Designing a minibinder for an archaeal eL8/eL30/eS12/Gadd45 domain protein

The target is an archaeal protein containing a ribosomal eL8/eL30/eS12/Gadd45 domain: MDYNWELGRLKETGKFVLGEKTTKKLVKKGEVKAVLFANEPHLKSEFDQTKSPKFTVPLNSLQLGNLFGKPYPVSMIGVIDSGVSQFRENE

The starting design is a 93-residue minibinder: SVDLNDPKSVIVMVRNVIAKVTKEKGLSYSETEDLSQVAFENFDEILKEVKKGKSEKELIKKFVEKGKEDEIEEDITRLFIKKIYKRILKELN

The two are predicted to dock like this:
């Protein structure tokens, strides 16, 4: 997967929430198609516990936040609609 | 010194204040992320209020309630406002 391309596609065509709290709320409601994690060592336990379709993107949390226009770190993104991106369950 | 009209300089200043709060309160990564979001999403309003002459106490009262909406402990928000208020006043003088 070309993550820079797919993240751009998600941003332009998808529906998503930014941040751990909002993402976890939607996961509990069953409203996410996938969860994206920044590439941070401290997120490993949370990643392993997540049962939704999940991806680690090759960006740290600050880089991921910046890609989505935020000057603050974003450790987690909840994908509601992947749009034309590939951030969804295979099959 | 910080140019309050330069967005890059402001981002660095706010990040530095967040780092000081994180260190002083021993914040987790999650707590620091929550504080960072609130800090940056409200900074323009904080700056505007300080320029209008609002006191540190008035800002604390207002933004402690906003921080609670995002599950940030009052002491964390209070410390952030105290530091950012001093820093803004330094640059305005």
């Amino acid at each position: 997967m070309d993550y820079n391309w797919e993240l751009g596609r998600l941003k332009e065509t998808g529906k998503f929430v930014l941040g751990e709290k909002t993402t976890k709320k939607l996961v509990k409601k069953g409203e996410v198609k996938a969860v994206l994690f920044a590439n941070e060592p401290h997120l490993k336990s949370e990643f392993d516990q997540t049962k939704s379709p999940k991806f680690t993107v090759p960006l740290n949390s600050l880089q991921l936040g910046n890609l989505f226009g935020k000057p603050y770190p974003v450790s987690m993104i909840g994908v509601i609609d992947s749009g034309v991106s590939q951030f969804r369950e295979n099959e | 010194s910080v140019d309050l009209n330069d967005p890059k300089s402001v981002i660095v200043m706010v990040r530095n204040v967040i780092a000081k709060v994180t260190k002083e309160k021993g914040l987790s990564y999650s707590e620091t992320e929550d504080l960072s979001q609130v800090a940056f999403e409200n900074f323009d309003e904080i700056l505007k209020e300080v320029k209008k002459g609002k006191s540190e106490k008035e800002l604390i009262k207002k933004f402690v309630e906003k921080g609670k909406e995002d599950e940030i402990e009052e002491d964390i928000t209070r410390l952030f406002i105290k530091k950012i208020y001093k820093r803004i006043l330094k640059e305005l003088n």

The site on the target includes Leu18 through Thr22, helical Lys25 and His42, and a loop running from Lys70 to Ser75. The binder meets it mainly with its second helix. Every structure and outcome here is a computed prediction, and none comes from a laboratory measurement. Each variant is built on the best design so far, the incumbent, and compared with it.

1. What does E33R+D34A do? Binder Glu33 rests against target Pro73 and hydrogen-bonds to the backbone and side chain of Ser75, while binder Asp34 forms a salt bridge with target Lys21. The variant ranks far worse, and the binder can no longer be placed reliably. Arginine probably cannot replace glutamate as a hydrogen-bond acceptor, though this pair alone cannot assign blame.

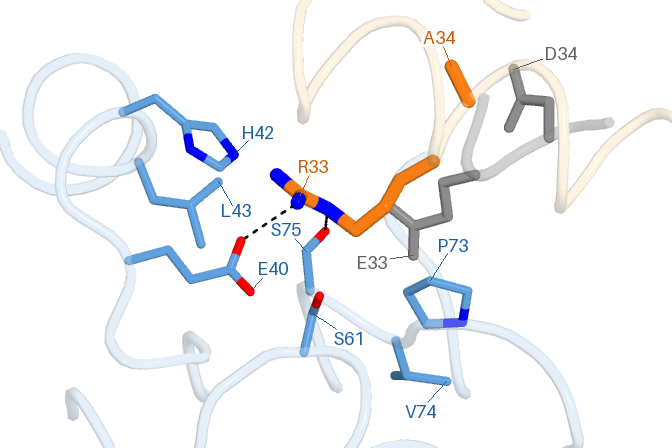
E33R+D34A near target His42, Pro73, Val74 and Ser75, with old side chains gray, new ones orange and target residues blue. Here and below, any dashes link polar atoms that lie close in one sampled model; the discussion ignores those that don't recur across predictions.

2. How about S30E+E41G, where binder Ser30 hydrogen-bonds to target Glu20, and binder Glu41 to target Tyr72? The predicted effect is strongly negative, leaving the arrangement of the complex uncertain. Either swap could be responsible: the new glutamate may repel Glu20, while glycine gives up the bonding side chain and tends to loosen a helix.

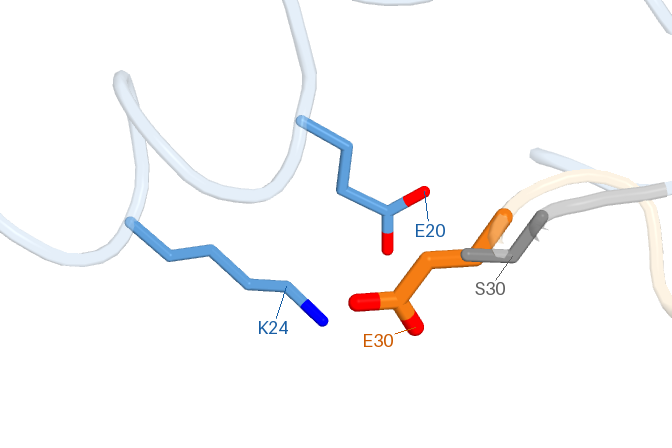
S30E beside target Glu20 and Lys24.

3. What should we expect of F40M+E71S? Binder Phe40 lies against target Pro71 and Tyr72, and binder Glu71 against target Lys21. The pair is predicted to diminish binding sharply, and no dependable complex emerges. A flat aromatic ring plausibly fits the proline and tyrosine rings better than flexible methionine, but shortening Glu71 may also contribute.

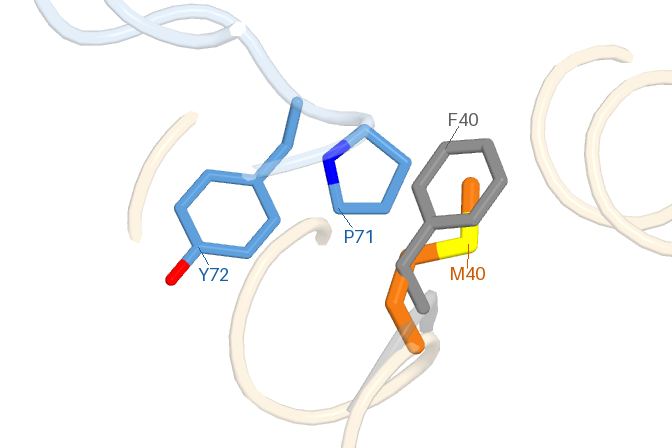
F40M with target Pro71 and Tyr72.

4. Does V17I+E49L matter, given that neither Val17 nor Glu49 of the binder consistently touches the target? It ranks about the same, so the starting design remains the incumbent. The new side chains also stay out of the interface, which may explain the tie, although binder Asp34 stops packing against target Lys21.

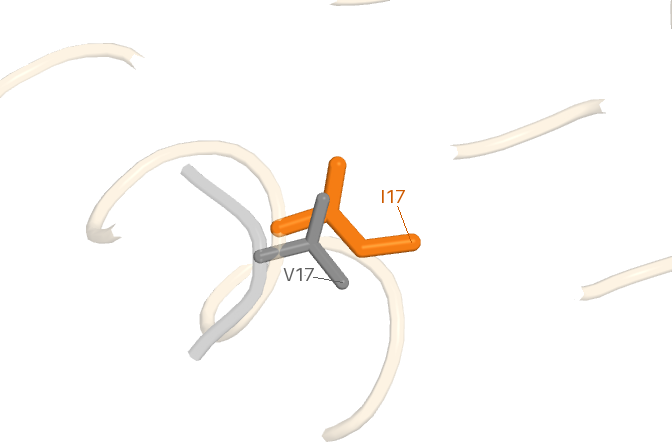
V17I, with no target residue near enough to show.

5. Binder Gln37 leans on target Tyr72, so what follows from Q37M? This swap is predicted to boost binding, and the variant becomes the incumbent. Met37 touches the same tyrosine. The likely gain is in the quality of that contact, since a nonpolar, sulfur-containing chain suits an aromatic ring and costs less to remove from water than an amide.

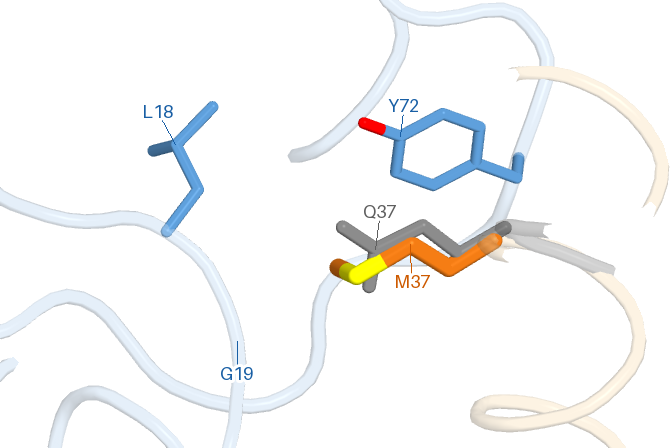
Q37M among target Leu18, Gly19 and Tyr72.

6. Where does D34A+F63L land? Binder Asp34 packs and pairs charges with target Lys21, whereas binder Phe63 has no regular partner on the target. The variant ranks better, and both swaps are kept. Ala34 still touches Lys21, Leu63 stays off the interface, and binder Glu33 gains contact with target Val74 and a hydrogen bond to the Glu20 backbone. Perhaps the helix seats more closely, though neither swap can be credited alone. Evidently this salt bridge is dispensable, pointing to E33R as the trouble in the first variant.

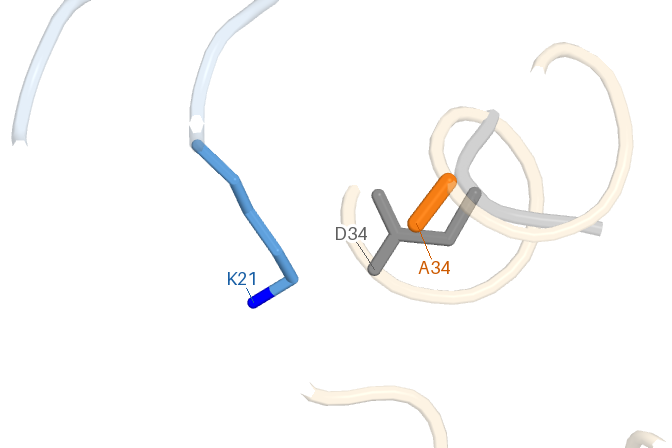
D34A next to target Lys21.

7. And K20F+E31D, when binder Lys20 and Glu31 both lack a lasting target contact? The predicted effect is positive, giving a new incumbent. Phe20 stays clear of the target, but Asp31 forms a salt bridge with target Lys21, and binder Met37 now reaches target Gly19. Meanwhile binder Ser30 loses its bond to target Glu20, and binder Glu33 and Glu71 stop packing against target Pro73 and Lys21, respectively. The new charge pair is a plausible cause, although K20F could act indirectly.

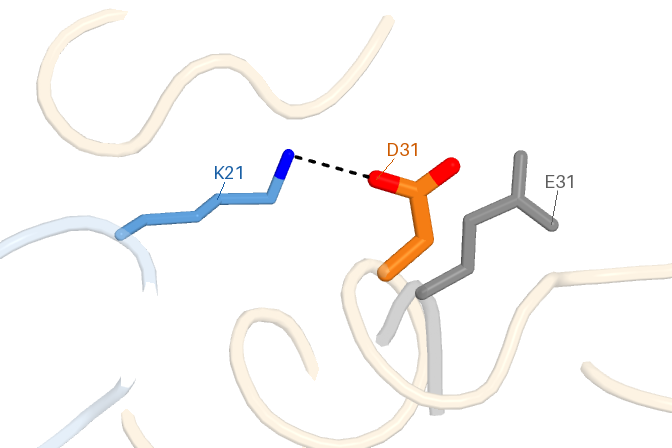
E31D alongside target Lys21.

8. What happens with E33N+E41Y? Binder Glu33 now engages target Glu20, Val74 and Ser75, while binder Glu41 pairs with target Lys70 and both touches and hydrogen-bonds to Tyr72. The variant ranks far worse, with no trustworthy placement of the binder. Asparagine may be too short for the bonds that Glu33 makes, and tyrosine offers Lys70 no negative charge.

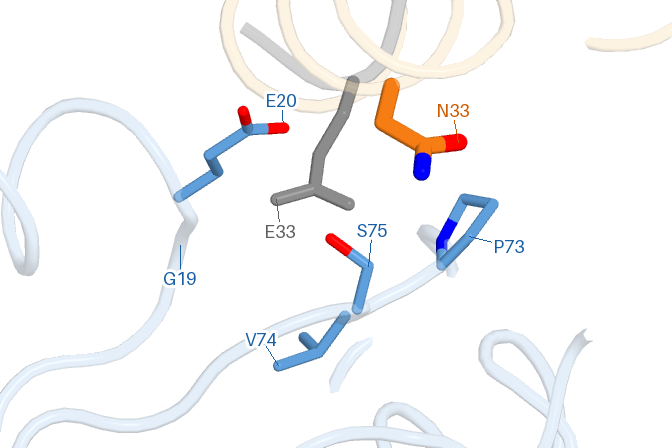
E33N near target Gly19, Glu20, Pro73, Val74 and Ser75.

9. How does E41N+E69R fare? Binder Glu41 holds target Lys70 and Tyr72, and binder Glu69 uses its backbone to hydrogen-bond to target Lys25. Together the swaps are predicted to diminish binding. Arg69 preserves the backbone bond and Asn41 keeps its hold on Tyr72, but the Lys70 salt bridge disappears, as does the contact of binder Glu33 with target Val74. This suggests that charge matters at position 41, though an arginine near Lys25 could also be unwelcome.

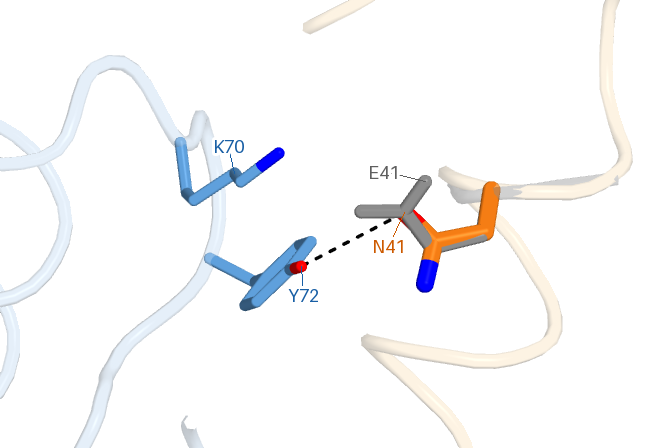
E41N with target Lys70 and Tyr72.

10. Binder Tyr29 sits against target His42, and binder Asp31 pairs with target Lys21, so what comes of Y29L+D31W? The predicted effect is large and negative. Leu29 still meets His42, Trp31 lies against Lys21, and binder Ser30 regains its bond to target Glu20. Bulk is probably a poor substitute for a polar partner to the lysine, and losing the ring at position 29 may add to the cost.

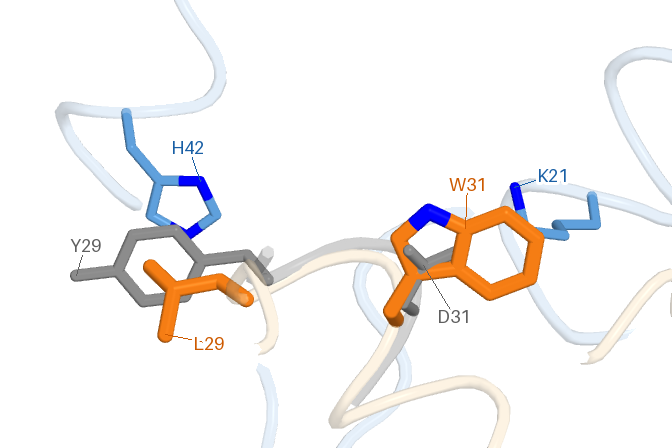
Y29L+D31W beside target Lys21 and His42.

11. Which way does I11L+S30G go? Binder Ile11 touches target Pro71, while binder Ser30 only grazes target Glu20 and Lys21. It ranks worse. Leu11 and Gly30 keep those same neighbors, so the contacts do not explain the drop. Glycine may destabilize the helix, or leucine's different branching may fit less well.

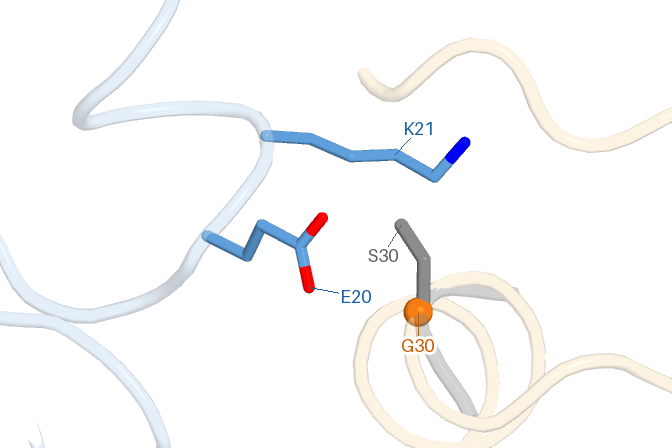
S30G near target Glu20 and Lys21.

12. What if D31E+M37Q restores two starting residues? Binder Asp31 pairs with target Lys21, and binder Met37 covers target Leu18, Gly19 and Tyr72. The predicted effect is negative. Glu31 loses hold of the lysine, while Gln37 keeps Tyr72 and hydrogen-bonds to the Leu18 backbone. Binder Ser30 bonds to target Glu20, and binder Asp70 gains a salt bridge with target Lys25. These polar additions apparently fail to repay the lost packing and Lys21 pairing.

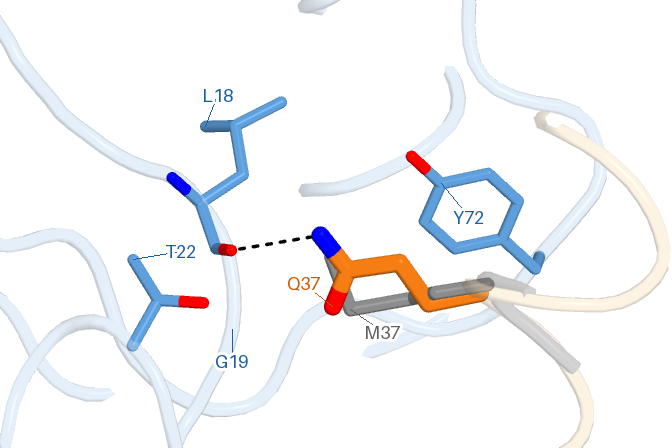
M37Q among target Leu18, Gly19, Thr22 and Tyr72.

13. What does E33Y do by itself? Binder Glu33 hydrogen-bonds to the target backbone at Glu20 and Ser75 and to the Ser75 side chain, while nestling against Val74. The swap is predicted to diminish binding greatly, and the binder's position becomes uncertain. Here the blame is unambiguous. Alongside the arginine and asparagine variants, it suggests that this spot needs a carboxylate with glutamate's reach.

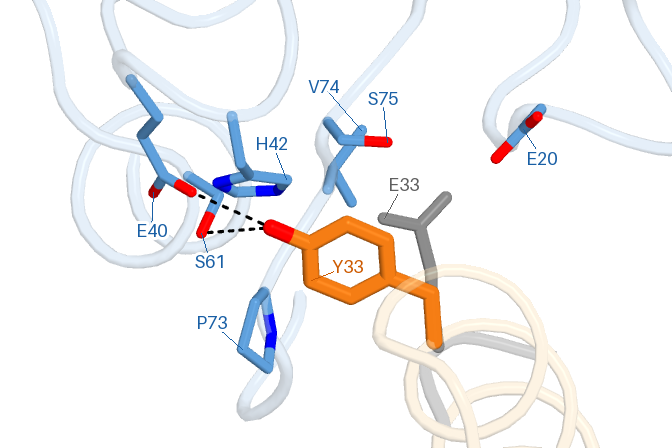
E33Y near target Glu20, His42, Pro73, Val74 and Ser75.

14. What is the effect of removing two charges with D31N+D70N? Binder Asp31 has its salt bridge to target Lys21, and binder Asp70 merely brushes target Lys21, Thr22 and Lys25. Predicted binding is essentially unchanged, and the incumbent stays. Asn31 hydrogen-bonds to Lys21, while Asn70 remains peripheral. Binder Glu33 and Glu71 recover their packing with target Pro73 and Lys21, and binder Met37 loses target Gly19. A short polar partner for the lysine may therefore suffice, even without charge.

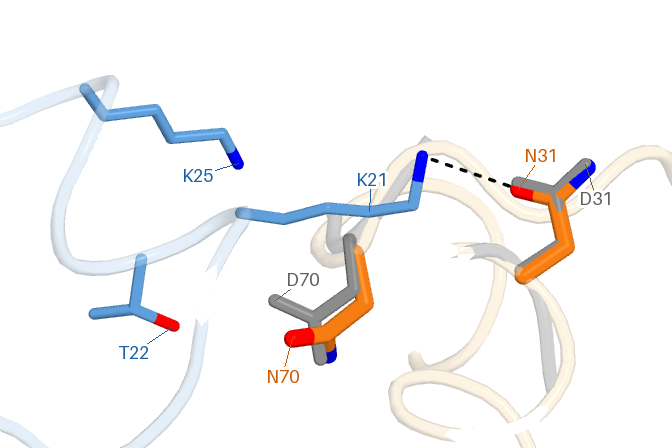
D31N+D70N with target Lys21, Thr22 and Lys25.

15. How does the interface take E41W+E71W? Binder Glu41 engages target Lys70 and Tyr72, while binder Glu71 forms a salt bridge with target Lys21 and touches Lys25. The variant ranks far worse. Trp41 finds no stable partner. Trp71 lies against Lys21 and Lys25 and bonds through its backbone to Lys21, but binder Glu69 loses its bond to Lys25. The likely lesson is that large rings cannot make up for acids facing these lysines.

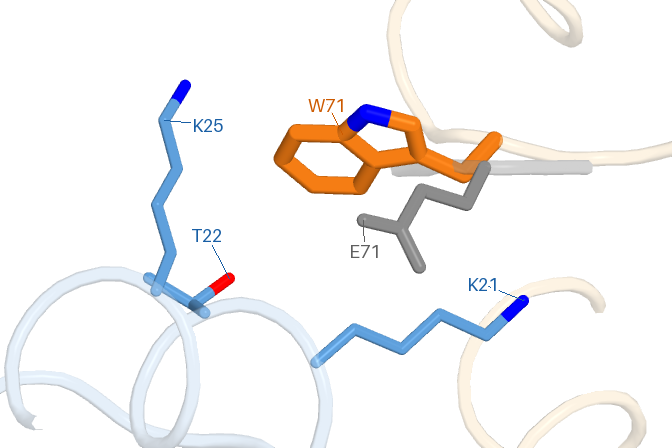
E71W beside target Lys21, Thr22 and Lys25.

16. What about Y29F+M37L, with binder Tyr29 against target His42 and binder Met37 across target Leu18, Gly19 and Tyr72? The predicted effect is strongly negative. Phe29 retains His42, but Leu37 reaches only Tyr72. Binder Ser30 bonds to target Glu20 again, while binder Glu33 loses target Val74 and sits near the like-charged Glu20. Branched leucine may lack methionine's reach, though the missing tyrosine hydroxyl cannot be ruled out as a cause.

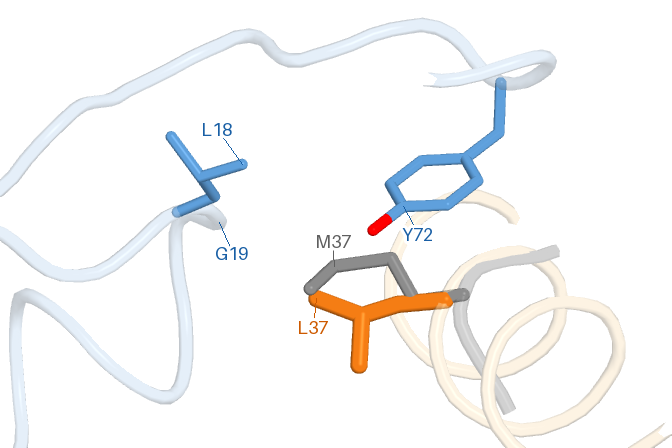
M37L among target Leu18, Gly19 and Tyr72.

The best design overall is the seventh variant, carrying K20F+E31D+D34A+Q37M+F63L. It ranks far better than the start, and its interface is predicted with confidence.

Its sequence is: SVDLNDPKSVIVMVRNVIAFVTKEKGLSYSDTEALSMVAFENFDEILKEVKKGKSEKELIKKLVEKGKEDEIEEDITRLFIKKIYKRILKELN

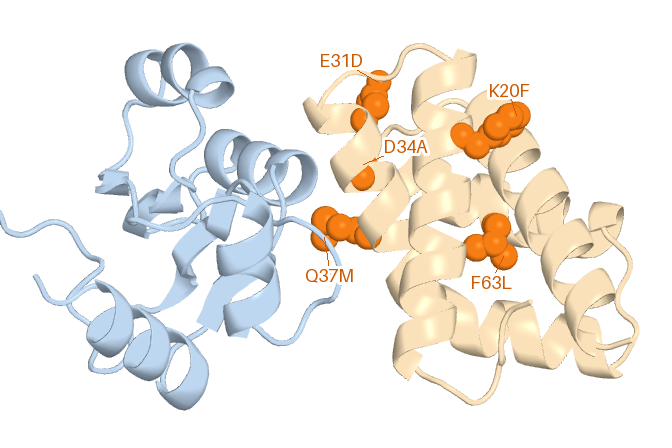
The final complex, with the target pale blue, the binder pale orange and side chains that differ from the start as orange spheres.

So what does this target want? The predictions most clearly favor glutamate at binder position 33, bonding to target Ser75 and the Glu20 backbone, and methionine at 37, spanning target Leu18, Gly19 and Tyr72. Evidence from paired swaps also favors glutamate at binder position 41 for target Lys70 and Tyr72, and a short polar residue at 31, aspartate or asparagine, for target Lys21, with alanine sufficient at 34. It likewise supports keeping binder Phe40 and Ile11 against target Pro71, and binder Tyr29 against target His42.

The predictions disfavor replacing binder Glu33 and, less certainly, putting glycine in the contact helix, large aromatics in place of the acids that face the target's lysines, or leucine or glutamine at 37. They favor side chains whose length and chemistry match their partners, and an added hydrogen bond or salt bridge is no guarantee of better predicted binding.